# Reading the binding surface of a Bacillaceae flagellar protein

The surface covered by the binder is built mostly from helices, with hydrophobic patches bordered by charged side chains and loops. It belongs to a flagellar protein from Bacillaceae, of which the sequence here may be one domain. The binder is a 65-residue miniprotein with two helices. All structures are modelled, and every statement about binding is a prediction drawn from those models rather than a measurement.

Target sequence: MSEAQKLLTNLLLLTEEIIQQANAIHPSMKENAPKQLERVQSLLDQRECVIKELDALLKLRRNEDGGQQALRWNEDEQQQIKRLQTLERTLQVKMGSLHQSFSKQMHRIHETKSMSKKYIAAYQTIATDGSFIDKRK

Starting binder: EEEEEEEEEEYEEAIVRLFLSLVRSRMMLVFLINGAGSVEDVEEEMDEMEEAVERYFRRRRRRRR

The predicted pose of the binder on its target:
């Protein structure tokens, strides 16, 4: 198993655990304990660390190959990526539903709620379209 | 009543922070998978948004005395 496959395995496990914790979040805001949100936050932080490690590894891999015919992901890694993308879609649906529900309950923080909603919607569109990938030069 | 109100504000702030973190994590994942840019640039942009949210809540707490 390559070092990239080990890191992708960690990403898959973390994403699965985030989904499990997200499923435990009640759509009525006040029914949730603050520690439930903190646990999801901690898992997202851990996932970010693994993403950075993997990005650094891929940069080293590209430099070692001289940047010529380097596939970003080999066949085994692509299978892990496909599963990861499926898990991410599941998480996105769950958290989108929670965000909509919580936004209706957070009327007292109108300005921050509006800003958060705007950024989330914009980034969800980019992630699903893939148009950001071509850099729009 | 005032203590309850402060706890609600802190909880709402935590919810906003959580969803910003979710967006940040998803953006970083997409950039990682596709190789479409720098994961560090996503991190820097999201840090700025998170700081803006933090400043908003700090100012709001001060105005409440």

Each variant is made from the best design so far, called the template, and compared with it. Edits always refer to the binder.

## 1. Positions 12, 18 and 56

With Glu12→Asp + Leu18→Phe + Tyr56→Met, predicted binding moves neither up nor down. Phe18, on the first helix, keeps the leucine's contacts with target Leu37, Val40 and Gln41 and also reaches Ile25 and Met95. Asp12 and Met56 both stay against the target. However, binder Tyr11 loses some packing and binder Ser21 loses its hydrogen bond, so gains and losses may cancel. The template stays.

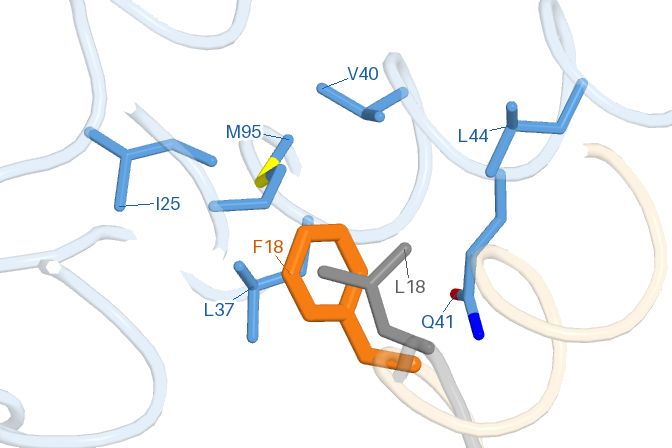
Leu18→Phe near target Leu37, Val40, Gln41 and Met95, with the old side chain in gray, the new one in orange and target residues in blue. Throughout, dashed lines are the polar contacts of just the one model drawn; some don't hold up in repeat predictions, and the text doesn't count them.

## 2. Position 33

The binder receives Ile33→Tyr, and the predicted outcome is no change. At the end of the first helix, the ring retains a backbone hydrogen bond to target Trp73 and extends the packing from Ile81 to Leu84 and Gln85. Binder Leu29 meanwhile loses target Leu84 and Glu88, suggesting that the ring merely takes over a neighbour's role. Ile33 is retained.

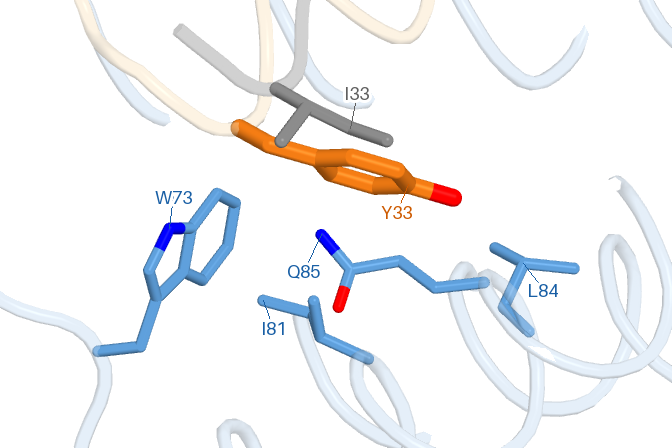
Ile33→Tyr beside target Trp73, Ile81, Leu84 and Gln85.

## 3. Positions 25, 31 and 64

The modelled grip of the Ser25→Lys + Phe31→Leu + Arg64→Lys variant is far looser than the template's. Ser25, within the first helix, hydrogen-bonds to target Arg47; lysine gives this up for salt bridges to Asp45 and Glu48. Leu31 loses the aromatic contact with target Phe132, while Lys64 remains near the like-charged target Arg108. A long side chain at 25 or the missing ring at 31 could be responsible. None of the edits is kept.

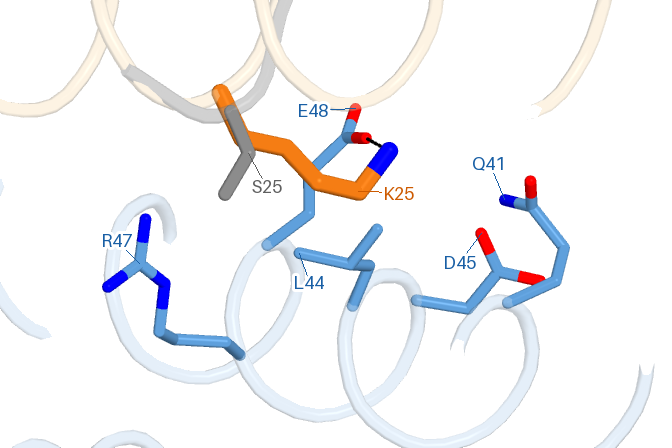
Ser25→Lys among target Leu44, Asp45, Arg47 and Glu48.

## 4. Positions 29, 39 and 60

Carrying Leu29→Arg + Val39→Thr + Arg60→Lys, the binder is predicted to bind less well. Arg29 forms a salt bridge with target Glu88, but leaves Ile51 and brings positive charge near Arg47. On the second helix, Thr39 also loses target Ile51, and Lys60 drops the hydrogen bond to the backbone of target Arg108. The salt bridge probably cannot repay these losses, and the template stands.

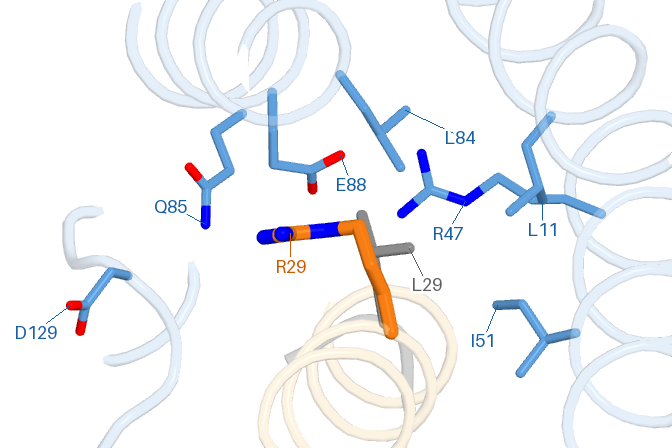
Leu29→Arg with target Arg47, Ile51, Leu84 and Glu88.

## 5. Position 24

For Arg24→Glu, the computed direction of binding is level. A salt bridge with target Glu48 becomes a like-charge pairing, while the arginine's unfavourable proximity to target Lys52 disappears. The binder also shifts its pose, which may absorb the reversal. This salt bridge appears dispensable, but Arg24 remains.

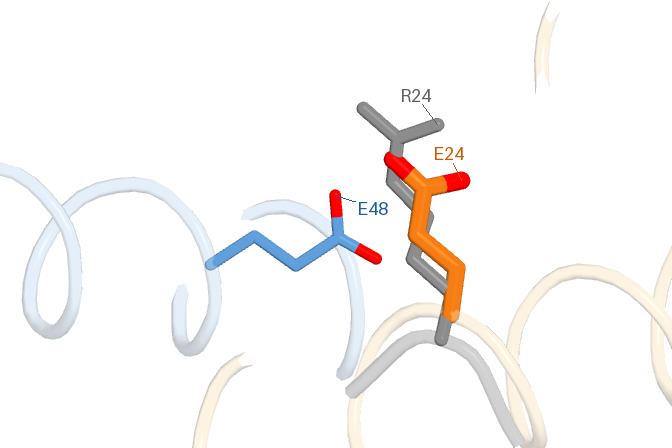
Arg24→Glu next to target Glu48.

## 6. Positions 18, 43 and 49

The edits Leu18→Val + Glu43→Gln + Met49→Ile bring no predicted change in binding. The shorter Val18 touches only target Leu37. On the second helix, Gln43 sheds both an attraction to target Lys52 and a repulsion from Glu48, and Ile49 leaves target Tyr119. These positions seem tolerant, and the template is unchanged.

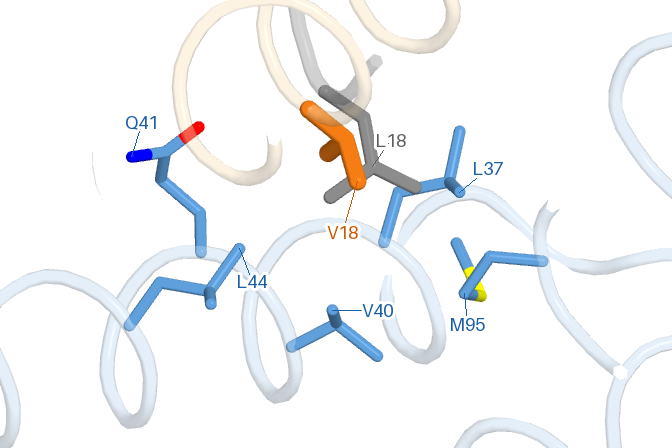
Leu18→Val near target Leu37, Val40 and Gln41.

## 7. Position 32

The Leu32→Ile variant is predicted to hold the target more tightly. Near the end of the first helix, isoleucine keeps the packing on target Ile51, Leu54 and Asp55, but loses Trp73 and a backbone hydrogen bond to Arg72. Binder Val39 gains packing on target Lys52 and a backbone hydrogen bond to Asp55. Branching closer to the backbone may let the adjoining second helix settle better, since the residue's own contacts do not explain the gain. This variant becomes the template.

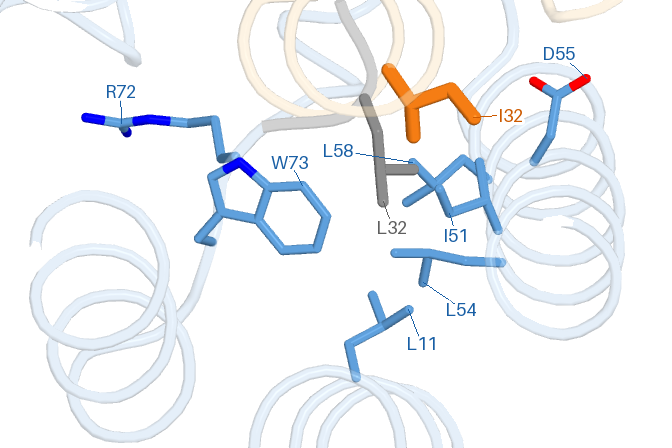
Leu32→Ile among target Ile51, Leu54, Asp55, Arg72 and Trp73.

## 8. Positions 12, 19 and 24

Bearing Glu12→Val + Phe19→Thr + Arg24→Gly, the binder is impaired in predicted binding. Phe19 lies against target Met95, Leu98, His99 and Phe102, a largely hydrophobic patch suited to a ring; the small, polar threonine leaves it and touches Ile120 instead. Gly24 has no stable contact, and Val12 still meets target Met106. Losing the ring is a plausible cause, although glycine may also destabilise the helix. The edits are discarded.

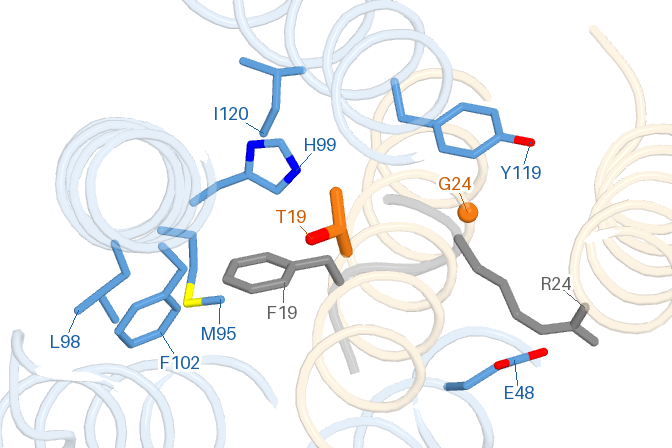
Phe19→Thr + Arg24→Gly with target Glu48, Met95, Leu98, His99, Phe102 and Ile120.

## 9. Position 65

Arg65→Leu sends predicted binding in neither direction. Neither side chain at the binder's C-terminus makes lasting contact with the target, which probably explains the indifference. Arg65 stays.

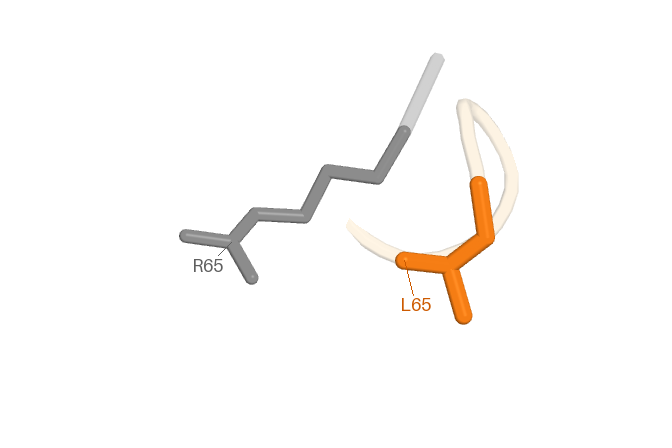
Arg65→Leu, with no target residue close enough to be drawn.

## 10. Positions 22, 25 and 33

Leu22→Gly + Ser25→Trp + Ile33→Tyr is introduced, and predicted binding declines steeply. The model cannot place the binder reliably, so the new contacts are unknown. Glycine removes the side chain that rested on target Leu44, Leu91 and Met95, and tryptophan may crowd the serine's site by target Arg47. Tyr33 was tolerated alone in variant 2, so suspicion falls on the other two edits. The template is retained.

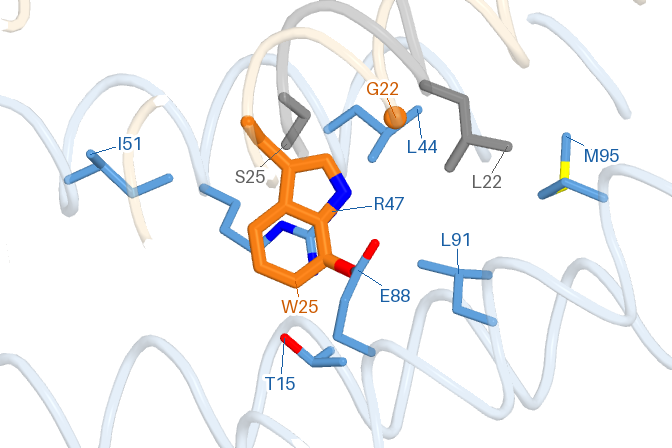
Ser25→Trp + Leu22→Gly with target Leu44, Arg47, Leu91 and Met95.

## 11. Positions 36, 43 and 49

The computed hold of the Ala36→Leu + Glu43→Met + Met49→Glu variant is no tighter or looser than before. Position 36, in the loop between the helices, stays clear of the target. Met43 loses the salt bridge to target Lys52, and Glu49 loses packing on target Lys118 and Tyr119. As in variant 6, these second-helix contacts appear to contribute little. Nothing is carried forward.

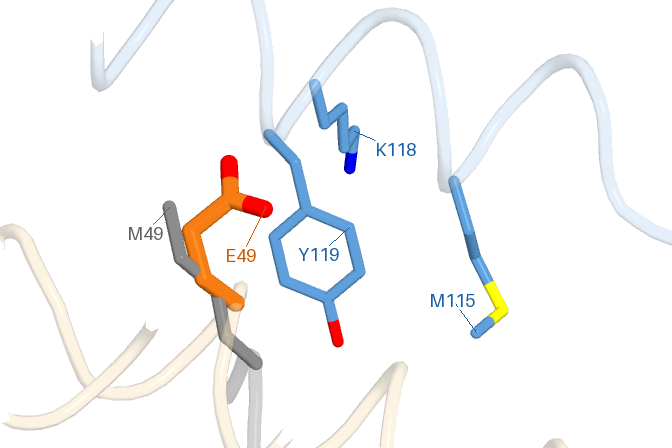
Met49→Glu near target Met115, Lys118 and Tyr119.

## 12. Positions 5, 22 and 61

With Glu5→Thr + Leu22→Tyr + Arg61→Asn, the binder is improved in predicted binding. Tyr22 preserves the packing on target Leu44, Leu91 and Met95 and adds hydrogen bonds to Glu88 and the backbone of Gln92. A ring tipped with a hydroxyl suits such a hydrophobic site with a polar edge. Thr5 only grazes target Arg108 and Asn61 makes no stable contact, while binder Glu12 gains hydrogen bonds to the backbone of target His107 and Arg108. Tyrosine is the likeliest contributor, though it is not tested alone. All three edits enter the template.

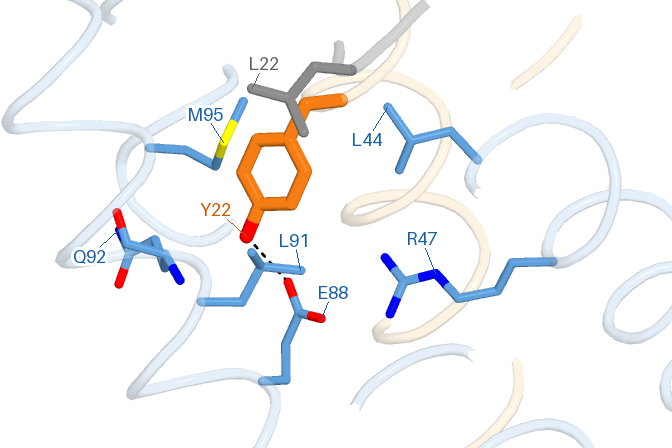
Leu22→Tyr among target Leu44, Glu88, Leu91, Gln92 and Met95.

## 13. Positions 33, 40 and 65

For Ile33→Leu + Glu40→Pro + Arg65→Leu, the predicted trend in binding is downward. Leu33 adds packing on target Ile81 and Leu84, and Leu65 touches nothing consistently. Pro40 removes a salt bridge to target Lys59, and its neighbour Val39 loses the backbone hydrogen bond to target Asp55. Proline may disturb the start of the second helix, though Leu33 cannot be excluded. The variant is set aside.

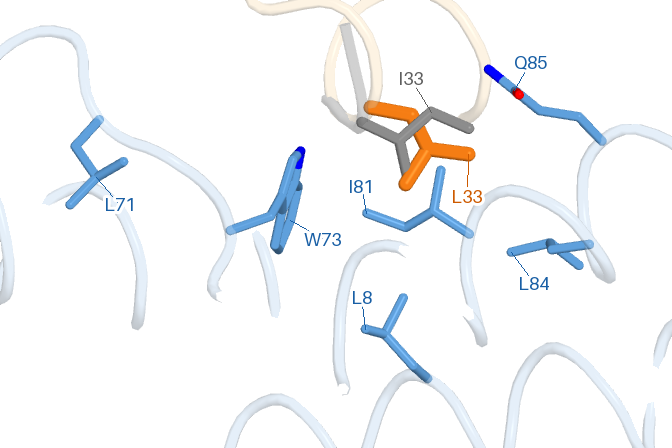
Ile33→Leu beside target Trp73, Ile81 and Leu84.

## 14. Positions 12, 27 and 43

The binder takes Glu12→Ala + Met27→Glu + Glu43→Asp, and the computed result is a decline. Alanine cannot make the glutamate's hydrogen bonds to the backbone of target His107, Arg108 and Ile109. Glu27 exchanges packing on target Ile126 for contacts with Ser131, Phe132 and Ile133, while Asp43 keeps the same charge pairings. Releasing the target loop may account for the drop, but the edit at 27 could contribute. The template stands.

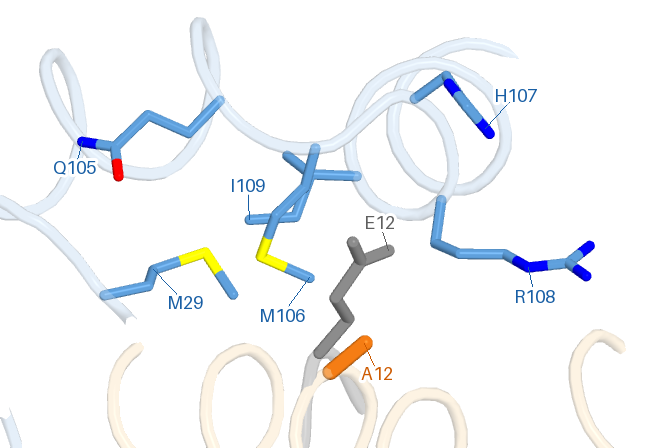
Glu12→Ala next to target Met106, His107, Arg108 and Ile109.

## 15. Positions 4, 29 and 33

The Glu4→Asp + Leu29→Lys + Ile33→Leu variant has a much weaker predicted grip. Asp4 stays off the target, and Leu33 keeps its backbone hydrogen bond to target Trp73. Lys29 loses target Ile51, as arginine did, this time without a salt bridge, and binder Tyr22 loses target Gln92. Both variants with a positive charge at 29 suggest a preference for a hydrophobic side chain, although neither isolates it. No edit is retained.

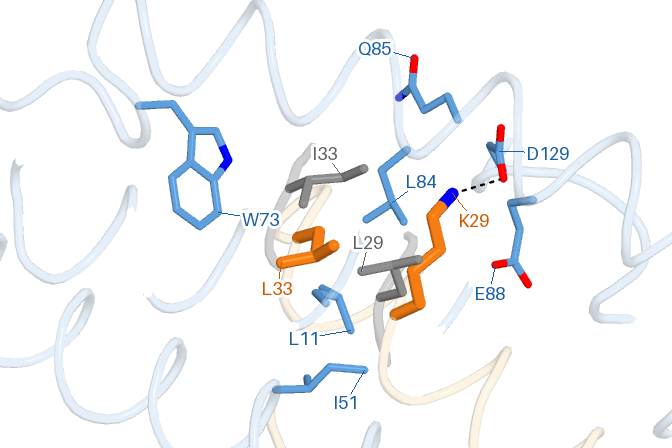
Leu29→Lys + Ile33→Leu with target Ile51, Trp73, Leu84 and Glu88.

## 16. Position 26

Carrying Arg26→Gly, the binder falls below the template in predicted binding. The arginine packs on target Glu88 and Gln92 and forms a salt bridge with Glu88. Glycine loses these interactions, and binder Tyr22, a helical turn away, loses its own hydrogen bond to that glutamate and its packing on target Leu44. Arg26 thus seems to support the tyrosine as well as pairing charges, and glycine may also loosen the helix. Arg26 is kept.

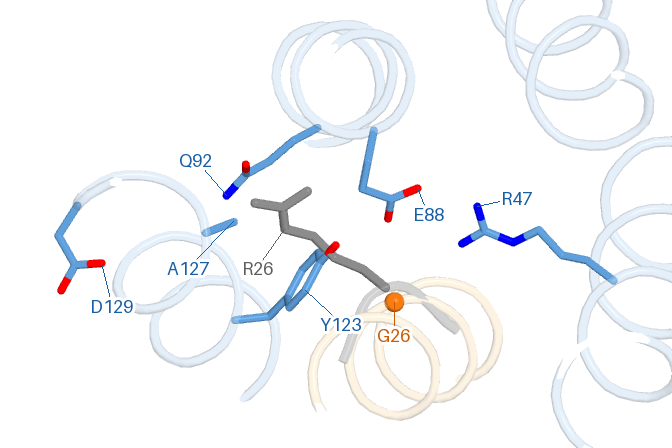
Arg26→Gly near target Arg47, Glu88, Gln92 and Tyr123.

## 17. Position 65

Arg65→Leu, applied to the current template, leaves predicted binding level. The terminus again lies away from the target, and small contact changes elsewhere have no evident net effect. This suggests that the decline in variant 13 came from its other edits. The template is unchanged.

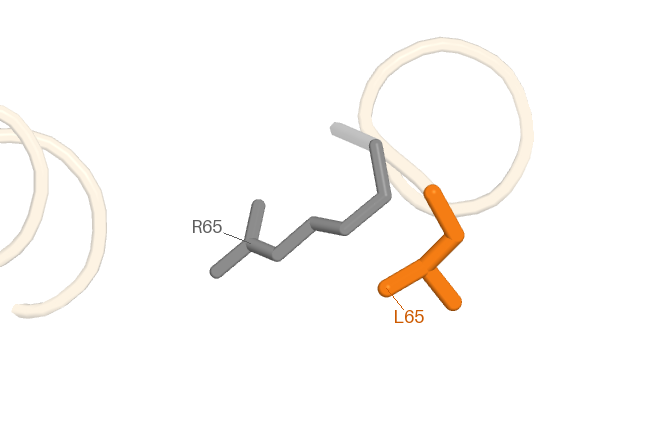
Arg65→Leu, with no target residue near enough to appear.

## 18. Positions 18, 49 and 56

The edits Leu18→Met + Met49→Leu + Tyr56→His produce a decline in modelled binding. Met18 trades target Gln41 for Ile25 and Met95. Leu49 and His56 lose target Ala122 and Met115, respectively, and binder Glu9 and Glu12 lose contacts with target Arg108. All three positions tolerated other substitutions earlier, so the cause is uncertain; weaker attachment to the target loop may contribute. The edits are not adopted.

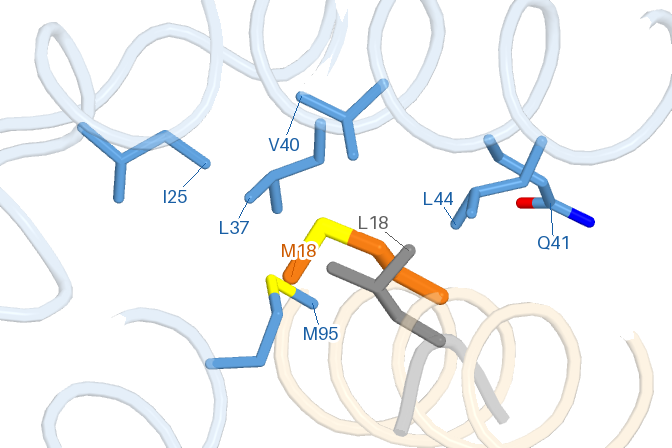
Leu18→Met among target Ile25, Leu37, Val40, Gln41 and Met95.

## The resulting design

The best design is variant 12, which carries Glu5→Thr + Leu22→Tyr + Leu32→Ile + Arg61→Asn. It is predicted to bind better than the starting design, and its interface is modelled with confidence.

Final binder: EEEETEEEEEYEEAIVRLFLSYVRSRMMLVFIINGAGSVEDVEEEMDEMEEAVERYFRRRNRRRR

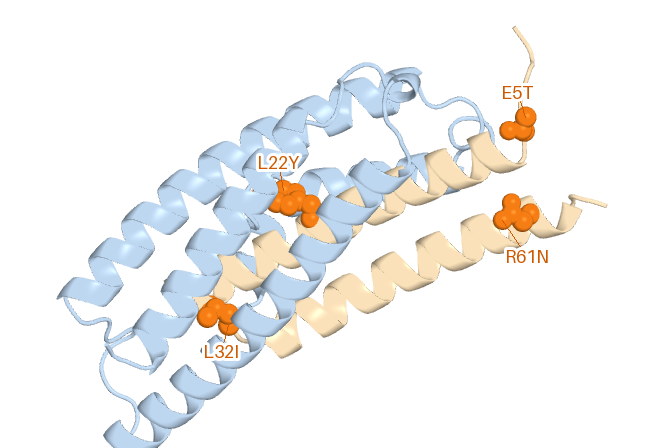
The whole final complex, with the target in pale blue, the binder in pale orange and side chains that differ from the start as orange spheres.

## What the target asks of a binder

The predictions favour an interface carried mainly by the binder's first helix. Single edits support isoleucine over leucine at 32, beside target Leu54 and Asp55, and arginine over glycine at 26, facing target Glu88.

Combined edits give less certain support to the rest. They favour an aromatic ring at 19 against target Met95 and Phe102, and tyrosine at 22, joining hydrophobic packing to hydrogen bonds with target Glu88 and Gln92. They also point to a small polar residue at 25 by target Arg47, leucine at 29 against target Ile51 and Leu84, and an acidic residue at 12 beside the target's His107 to Ile109 loop.

Binder positions 18, 24, 33, 36, 43, 49 and 65 each accept some substitution without predicted benefit, and extra contacts alone do not ensure improvement. The predictions argue against glycine at 22 or 26, a small polar residue at 19, large side chains at 25, positive charge at 29 and proline at 40.